# Reading the interface of a minibinder against a STAS domain

The starting design is a helical minibinder of 64 residues that lays its first helix against a STAS domain-containing protein from Mycobacteriaceae. All structures here are computed, and the effects on binding are predictions that no experiment has checked.

Target sequence: MTETLLCSSPLHAETTFSMPLSKPNRDLARLDTHWMQSSVAIVSARGEIDTTNASILTAYSLASLARCRGLVLDLACLQFFGAAGFSALCKISVRCAHAGIAWALVPGDAVSLLLRIGDPDGLLPAVDTVSAALVSLKSSASEAGQPEKPCGIGDMG

Starting design: SPYRTVVYFLVEQQPSPKGMEEIFGRFTLEDLEGMYRYAKEEMPDTPYIRLILENLEKAIAKKR

Structure prediction before any mutation:
Amino acid sequence: MTETLLCSSPLHAETTFSMPLSKPNRDLARLDTHWMQSSVAIVSARGEIDTTNASILTAYSLASLARCRGLVLDLACLQFFGAAGFSALCKISVRCAHAGIAWALVPGDAVSLLLRIGDPDGLLPAVDTVSAALVSLKSSASEAGQPEKPCGIGDMG
Amino acid sequence: SPYRTVVYFLVEQQPSPKGMEEIFGRFTLEDLEGMYRYAKEEMPDTPYIRLILENLEKAIAKKR
């Protein structure tokens, strides 16, 4: 159980690394976090999300909630997104609601097609681009839900 | 391919032909054609895949 993959980021963000095969399917997806204006976390995923790593997406995305006023989940670069990934989005949605954190989803092509099936009523806050996501967070920012000082000032060291 | 995501979701959830008609009605002609090509070229030739292909053909014909 090596936490070698968590080692470099001050916020425990997982950047690209080549995990040993003893942790299967962490190699299927690469997760990165970029902080905007020290208060909005942009979590990006590349590669594939399936049953073997959907929980990693959930945990990684939720790790930033205590420190942000908004979350953008950028899935535009995913090549595959299975039903377990959709369940992960639902969990993230519930947790953001409980925390009073505004969030937006940039689904990209793969996830957008799946959402036509799984979220036909458009309940998830999907937008077309990260720029649109950031705009949507400003319009609906949960000012009452600001959990603490934005993390980009002292924590991004 | 984004169509792999949708085709695999269908295989996992196994909607009925009526369910597929409702689902496919939500997609553009271009996306239905992409799903068809992916399912035909990349998926194993199983009875359920054939059912998916049949229902995609119906949906494509409706949209021209």
């Amino acid at each position: 159980m090596t936490e070698t993959l968590l080692c470099s980021s001050p916020l425990h963000a997982e950047t690209t690394f080549s995990m040993p095969l003893s942790k299967p399917n962490r190699d299927l997806a690469r997760l990165d976090t970029h902080w905007m204006q020290s208060s909005v976390a942009i979590v990006s995923a590349r590669g594939e999300i399936d049953t073997t790593n959907a929980s990693i997406l959930t945990a990684y995305s939720l790790a930033s909630l205590a420190r942000c006023r908004g979350l953008v989940l950028d899935l535009a670069c995913l090549q595959f997104f299975g039903a377990a990934g959709f369940s992960a989005l639902c969990k993230i949605s519930v947790r953001c609601a409980h925390a009073g954190i505004a969030w937006a989803l940039v689904p990209g092509d793969a996830v957008s097609l799946l959402l036509r099936i799984g979220d036909p009523d458009g309940l998830l806050p999907a937008v077309d681009t990260v720029s649109a996501a950031l705009v949507s967070l400003k319009s609906s920012a949960s000012e009452a839900g600001q959990p603490e000082k934005p993390c980009g000032i002292g924590d991004m060291g | 391919s984004p169509y792999r995501t949708v085709v695999y979701f269908l295989v996992e959830q196994q909607p009925s032909p009526k369910g597929m008609e409702e689902i496919f009605g939500r997609f553009t002609l271009e996306d239905l054609e992409g799903m068809y090509r992916y399912a035909k070229e990349e998926m194993p030739d199983t009875p359920y895949i054939r059912l998916i292909l049949e229902n995609l053909e119906k949906a494509i014909a409706k949209k021209r």

The binder gathers around a hydrophobic patch formed by the target's helical residues L113, L114 and I117. In binder helix 1, P2, Y3 and V6 rest on L113, while F9 lies against target A83, L114 and I117. The same helix reaches the target's loops: binder R4 forms a salt bridge with E48 and joins Y8 against F80, and binder T5 hydrogen-bonds to the backbone of F81. Further along the binder, I23 meets target I117, R26 makes hydrogen bonds with target R116, F27 spans target L113, R116 and I117, and D31 touches target L113.

Each trial mutates the working design, the best one found up to that point.

## Trial 1: R26->Y

With R26->Y in helix 2, the modelled interaction gets much weaker. The arginine hydrogen-bonds with target R116, including its backbone, and leans on target P120, whereas the tyrosine variant cannot be placed reliably. A rigid ring probably cannot reproduce the reach and hydrogen bonding of arginine.

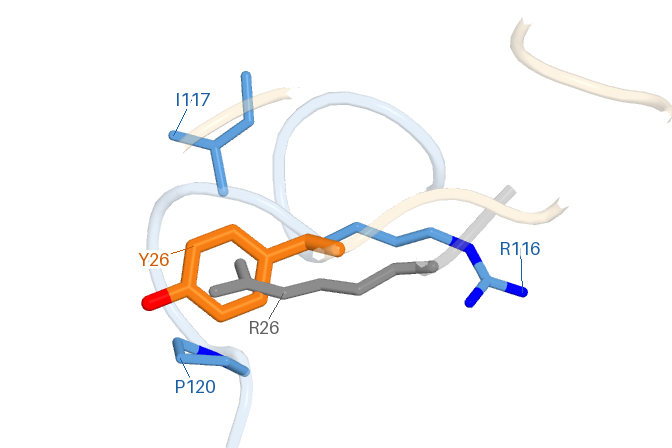
Binder R26->Y beside target R116, I117 and P120, with the old side chain gray, the new one orange and target residues blue. Each close-up shows one of several predicted models, with close polar atoms joined by dashes; some don't hold up in repeat predictions, and the text doesn't count them.

## Trial 2: S1->I

S1->I leaves the modelled interface about as good as before. The N-terminal serine grazes target Q79. With isoleucine the binder shifts, residue 1 brushes target D109 and L113, and binder T5 loses contact with target A110. Such glancing contact seems to bury too little of the isoleucine to help, and serine stays.

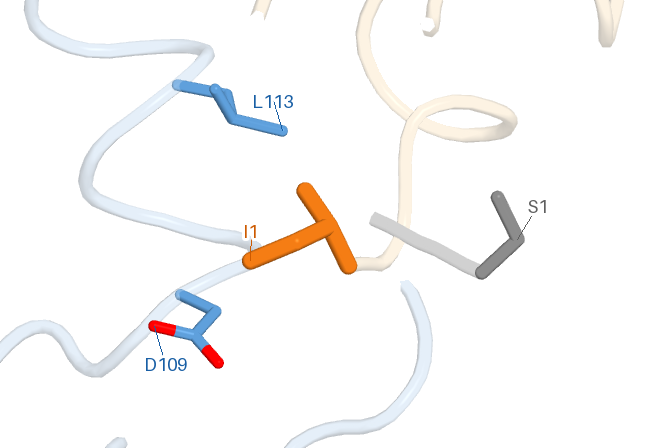
S1->I near target D109 and L113, with the old binder superimposed on the new pose.

## Trial 3: S1->N/Y8->E

The modelled interface deteriorates with S1->N/Y8->E. Residue 1 still skims target Q79 and residue 8 still lies on target F80, but a backbone hydrogen bond from binder R26 to target R116 disappears. Glutamate is plausibly a poorer partner than tyrosine for a phenyl ring, although the effects of the two mutations cannot be separated.

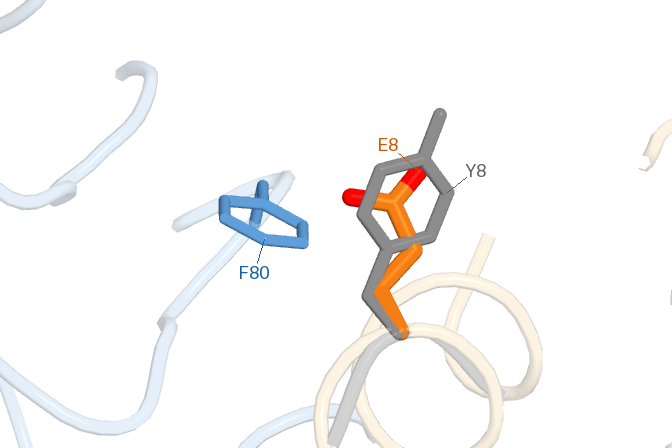
Y8->E next to target F80.

## Trial 4: Y3->L/V6->Y

Y3->L/V6->Y makes the modelled interaction far weaker. Both original helix 1 residues rest on target L113, and the variant has no dependable bound arrangement. Tyrosine may crowd the space that valine fills, leucine may cover L113 less well than a ring, or both.

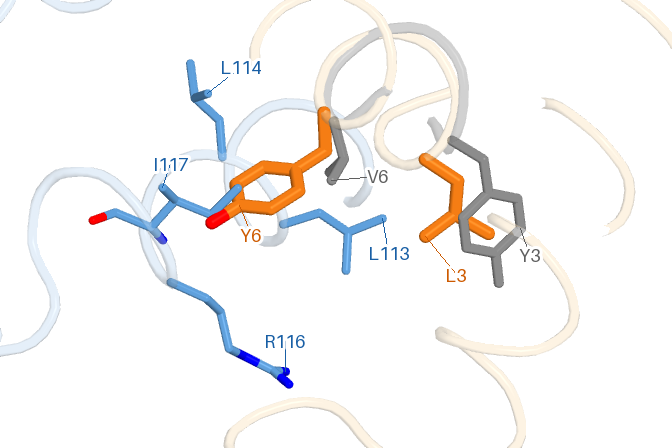
Y3->L/V6->Y overlaid on the earlier pose, with target L113, L114, R116 and I117.

## Trial 5: Q13->E

After Q13->E, the modelled interaction is essentially unchanged in strength. The binder shifts, yet glutamate, like glutamine, only brushes target A83. This helix 1 position appears peripheral enough to accept a charge without benefiting from it, and the mutation is not kept.

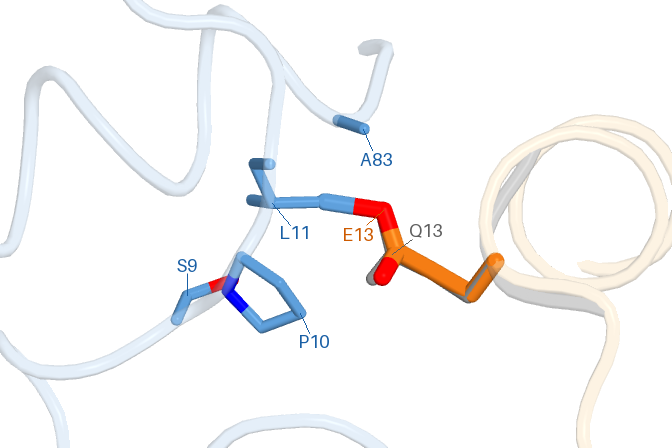
Q13->E with target S9, P10, L11 and A83, the old binder overlaid on the new pose.

## Trial 6: F27->W/D31->A

Under F27->W/D31->A, the modelled interface deteriorates sharply. Binder F27 reaches from a loop onto target L113, R116 and I117, and D31 in helix 3 also meets L113. The variant's placement is too uncertain to read contacts from. An oversized indole or the missing carboxylate could each be responsible.

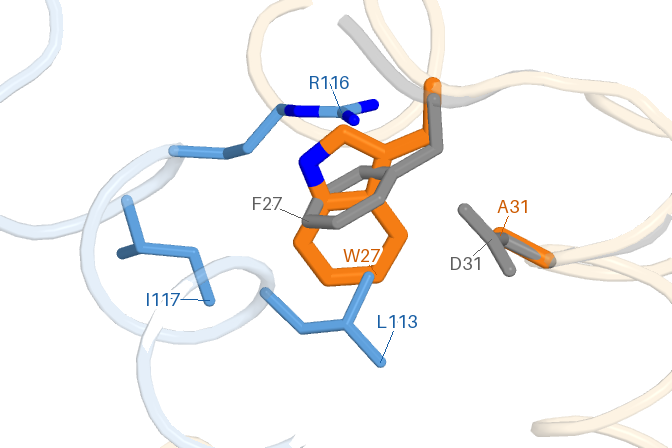
F27->W/D31->A placed on the earlier pose, beside target L113, R116 and I117.

## Trial 7: F9->Y/R64->Q

F9->Y/R64->Q makes the modelled interaction stronger, and both mutations enter the working design. Tyrosine keeps the ring's contacts with target A83, L114 and I117, while residue 64, at the binder's C-terminus, has no lasting target contact in either form. Binder R26 loses its backbone hydrogen bond to target R116, and in the new working design it bonds to the backbone of target I117.

The added hydroxyl may suit the edge of the hydrophobic patch, or removing a distant positive charge may help. Neither mutation can be credited alone.

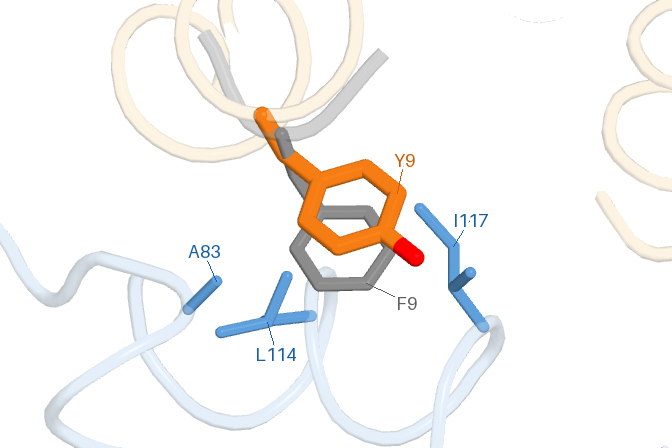
F9->Y against target A83, L114 and I117.

## Trial 8: M20->L

The modelled interface holds level with M20->L. Neither side chain at this helix 2 position steadily touches the target, and both are hydrophobic and similar in size. Binder L10 picks up a contact with target I117 without evident benefit, so methionine remains.

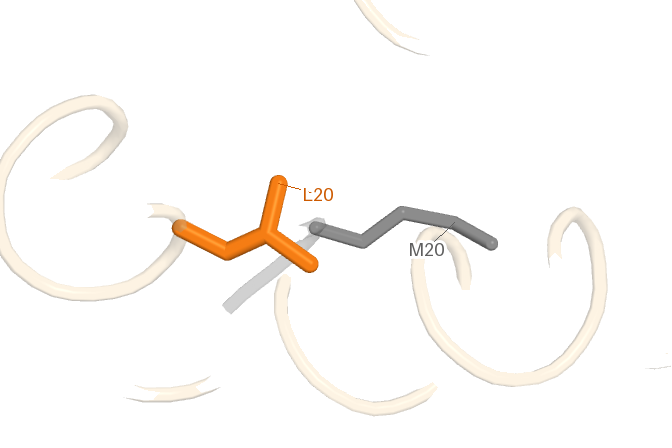
M20->L, with no target residue near enough to be drawn.

## Trial 9: R26->V

R26->V gives a much weaker modelled interaction. Arginine lies along target R116 and P120 and hydrogen-bonds to the backbone of I117, while the valine variant finds no convincing position. Short, nonpolar valine cannot make that bond with its side chain. Together with the tyrosine result, this suggests a need for a long, flexible hydrogen-bond donor.

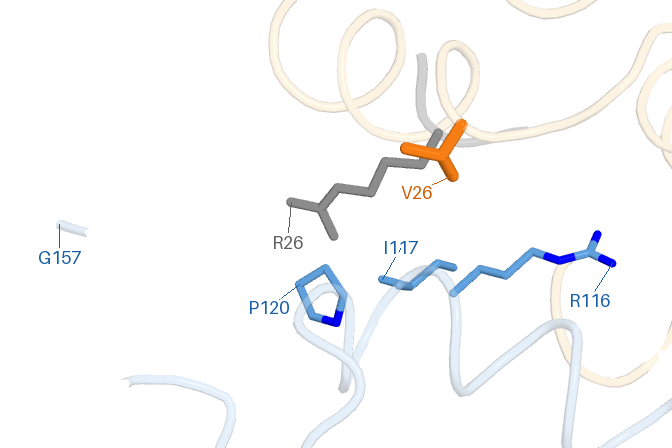
R26->V with target R116, I117, P120 and G157.

## Trial 10: Y9->P/F27->Y

With Y9->P/F27->Y, the modelled interface deteriorates severely. Both original rings cover the hydrophobic patch around target I117, and no trustworthy pose emerges for the variant. Proline removes a ring and a backbone hydrogen-bond donor from helix 1, making it a natural suspect. However, a hydroxyl at position 27 could also be costly to bury against target L113 and I117.

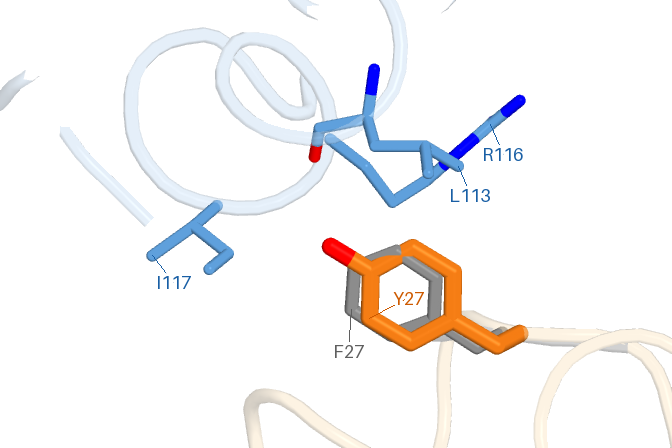
F27->Y superimposed on the earlier pose, near target L113, R116 and I117.

## Trial 11: S1->T/R4->E

The modelled interaction gets far weaker with S1->T/R4->E. Threonine grazes target Q79 just as serine does. Glutamate at position 4 still lies on target F80, but the salt bridge to target E48 is gone. Elsewhere, binder V6 gains contact with target I117 and binder T5 loses target A110. The likeliest cause is the charge reversal near E48, though this trial does not isolate it.

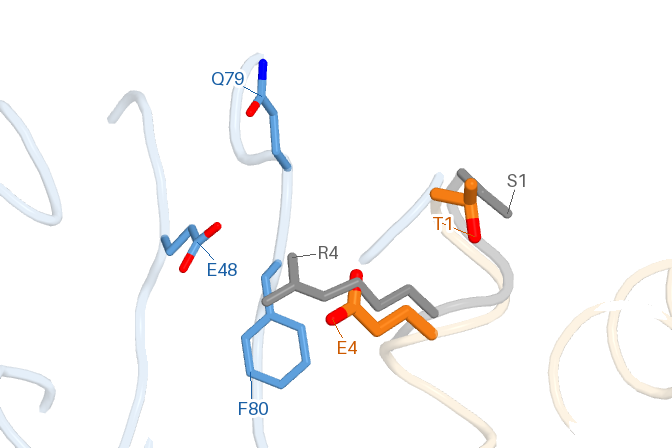
S1->T/R4->E beside target E48, Q79 and F80.

## Trial 12: Y48->R

The modelled interface improves with binder Y48->R, which joins the working design. This helix 4 position makes no steady contact with the target before or after, so the contacts do not explain the gain. An effect on the binder's own fold or overall charge is possible.

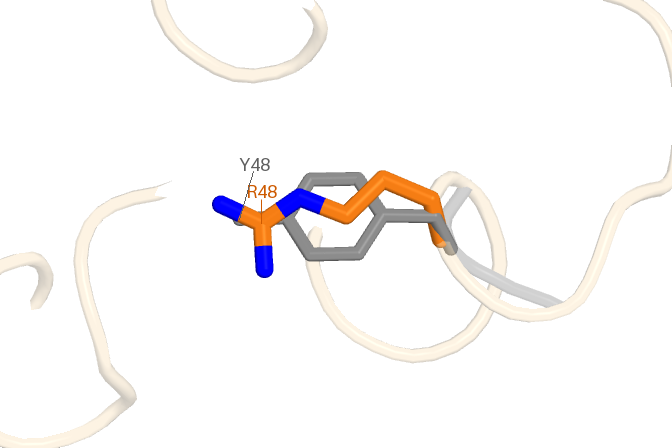
Binder Y48->R, with no target residue close enough to show.

## Trial 13: P2->V

P2->V makes no appreciable difference to the modelled interaction. At the start of helix 1, valine meets the same target residues as proline: D109, A110 and L113. A compact nonpolar side chain seems sufficient here. The working design keeps proline.

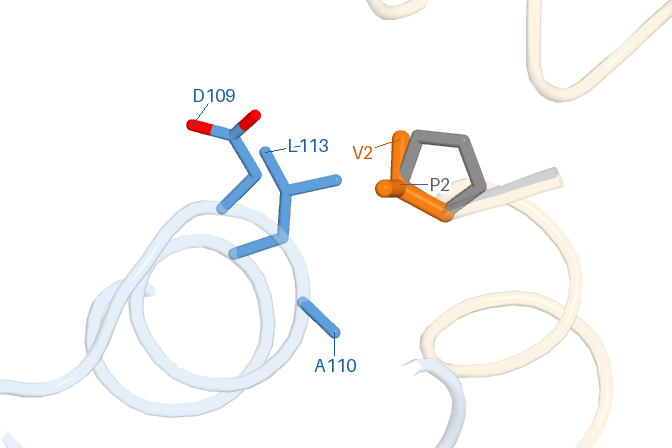
P2->V against target D109, A110 and L113, with the old binder aligned to the new pose.

## Trial 14: Y3->N

Y3->N causes a large deterioration of the modelled interface. Tyrosine lies against target L113, which asparagine scarcely reaches, and binder P2 loses target A110. A new backbone hydrogen bond between binder S1 and target Q79, and contact between binder T5 and target F81, do not compensate. A small polar residue probably leaves L113 poorly covered.

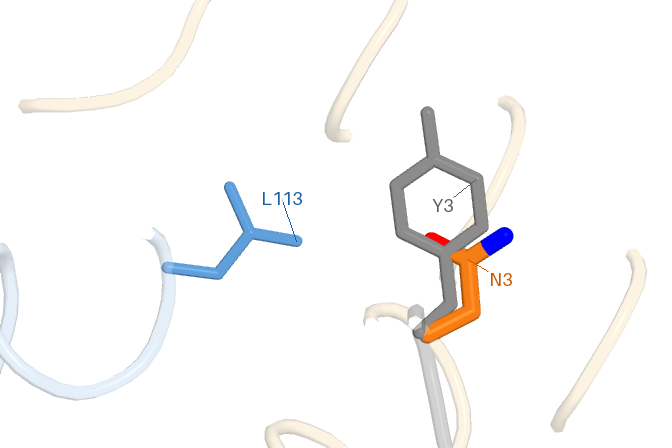
Y3->N near target L113, with the old binder set onto the new pose.

## Trial 15: R4->F

After R4->F, the modelled interaction is much weaker. Phenylalanine preserves the contact with target F80 but cannot form the salt bridge with target E48. Glutamate shows the same pattern in trial 11, and this single mutation strengthens the inference that the charge pair is what makes R4 valuable.

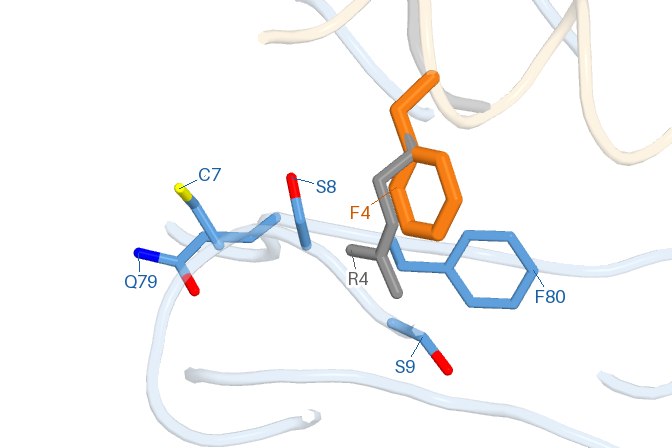
R4->F with target C7, S8, S9, Q79 and F80, the old binder superimposed on the new pose.

## Trial 16: Y3->W

The modelled interaction gets weaker with Y3->W. Tryptophan still rests on target L113, and binder Q13 gains contact with target A83, so no lost contact accounts for the result. The setback is smaller than with asparagine, suggesting that an aromatic ring helps and that tyrosine's size or hydroxyl suits the site better.

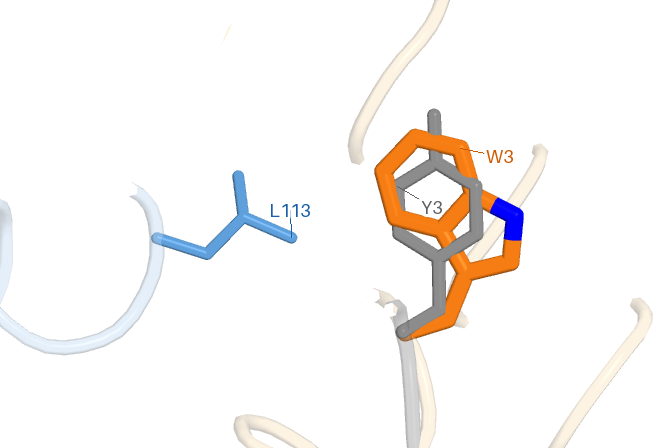
Y3->W beside target L113.

## Trial 17: M35->I

M35->I yields a stronger modelled interaction and is carried forward. Neither residue at this helix 3 position has a persistent target contact, leaving no direct explanation. The less flexible isoleucine might adjust the packing of the binder's own helices, but that is conjecture.

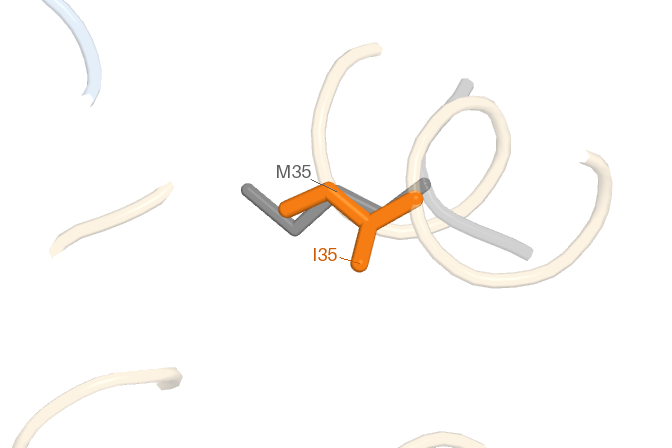
M35->I, with no target residue within drawing range.

## Trial 18: V6->A

With V6->A, the modelled interface deteriorates greatly. Alanine still touches target L113, and binder T5, Y9 and L10 gain contacts with target F81, G118 and I117, respectively. These contacts do not explain the loss. Valine's branched side chain may fill space over L113 that a lone methyl leaves empty: touching a residue need not mean fitting it snugly.

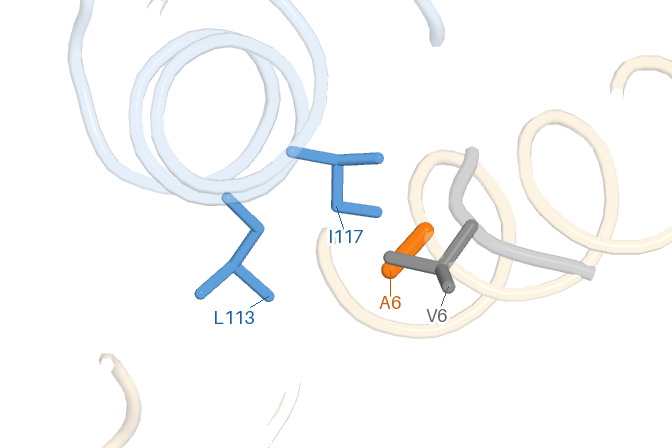
V6->A next to target L113 and I117.

## Trial 19: R4->K/R26->M

R4->K/R26->M leaves the modelled interaction far weaker. The original arginines engage target E48 and the backbone of target I117, and the variant cannot be positioned with confidence. Lysine keeps the positive charge, whereas methionine has no side-chain hydrogen-bond donor. Earlier results at position 26 make methionine a plausible cause, but whether lysine alone would serve at position 4 remains unknown.

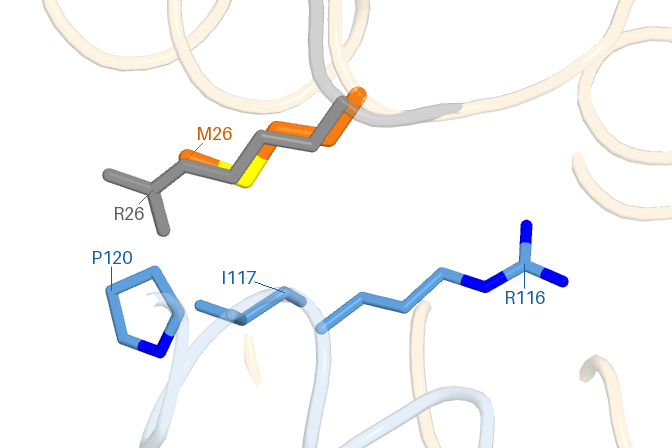
R26->M near target R116, I117 and P120.

## The resulting design

The best design is the one from trial 17, carrying F9->Y/M35->I/Y48->R/R64->Q.

Final sequence: SPYRTVVYYLVEQQPSPKGMEEIFGRFTLEDLEGIYRYAKEEMPDTPRIRLILENLEKAIAKKQ

Its modelled interaction is much stronger than that of the starting design, and its interface is predicted with confidence. Most of the original contacts persist, while binder Q13 now rests on target A83 and binder D31 forms a salt bridge with target R116. Of the mutated residues, only Y9 steadily touches the target.

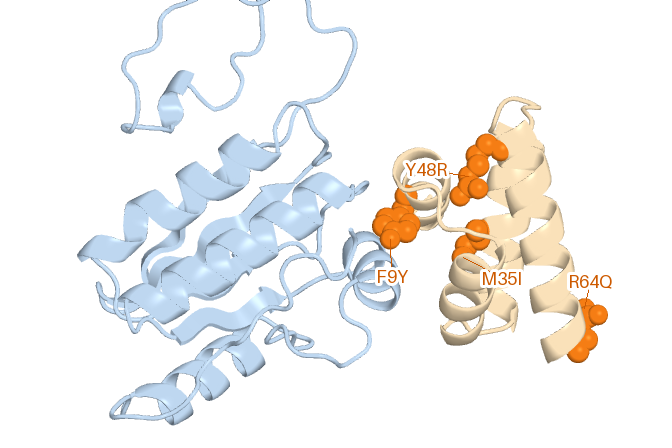
The whole final complex, with the target pale blue, the binder pale orange and the side chains that differ from the start as orange spheres.

## What this target wants from a binder

The predictions favor closely fitted nonpolar cover over target L113, L114 and I117. On the binder, that means tyrosine at position 3, valine at 6 and an aromatic ring at 9, supported by I23 and F27, with either proline or valine at 2. Around this patch they favor arginine at 4 to pair with target E48, and arginine at 26 to reach the target backbone at R116 or I117. Binder T5 bonding to target F81, Y8 lying on target F80 and D31 pairing with target R116 complete the modelled interface, although none is tested by a single mutation.

The predictions disfavor losing the positive charge at 4, replacing the arginine at 26, shrinking residue 3 or 6, and enlarging residue 3 to tryptophan. Bulkier residues at 6 or 27, glutamate at 8 and proline at 9 also look risky, though that evidence comes only from paired mutations. With the contact residues preserved, the predictions also reward some changes away from the interface, namely isoleucine at binder position 35 and arginine at binder position 48.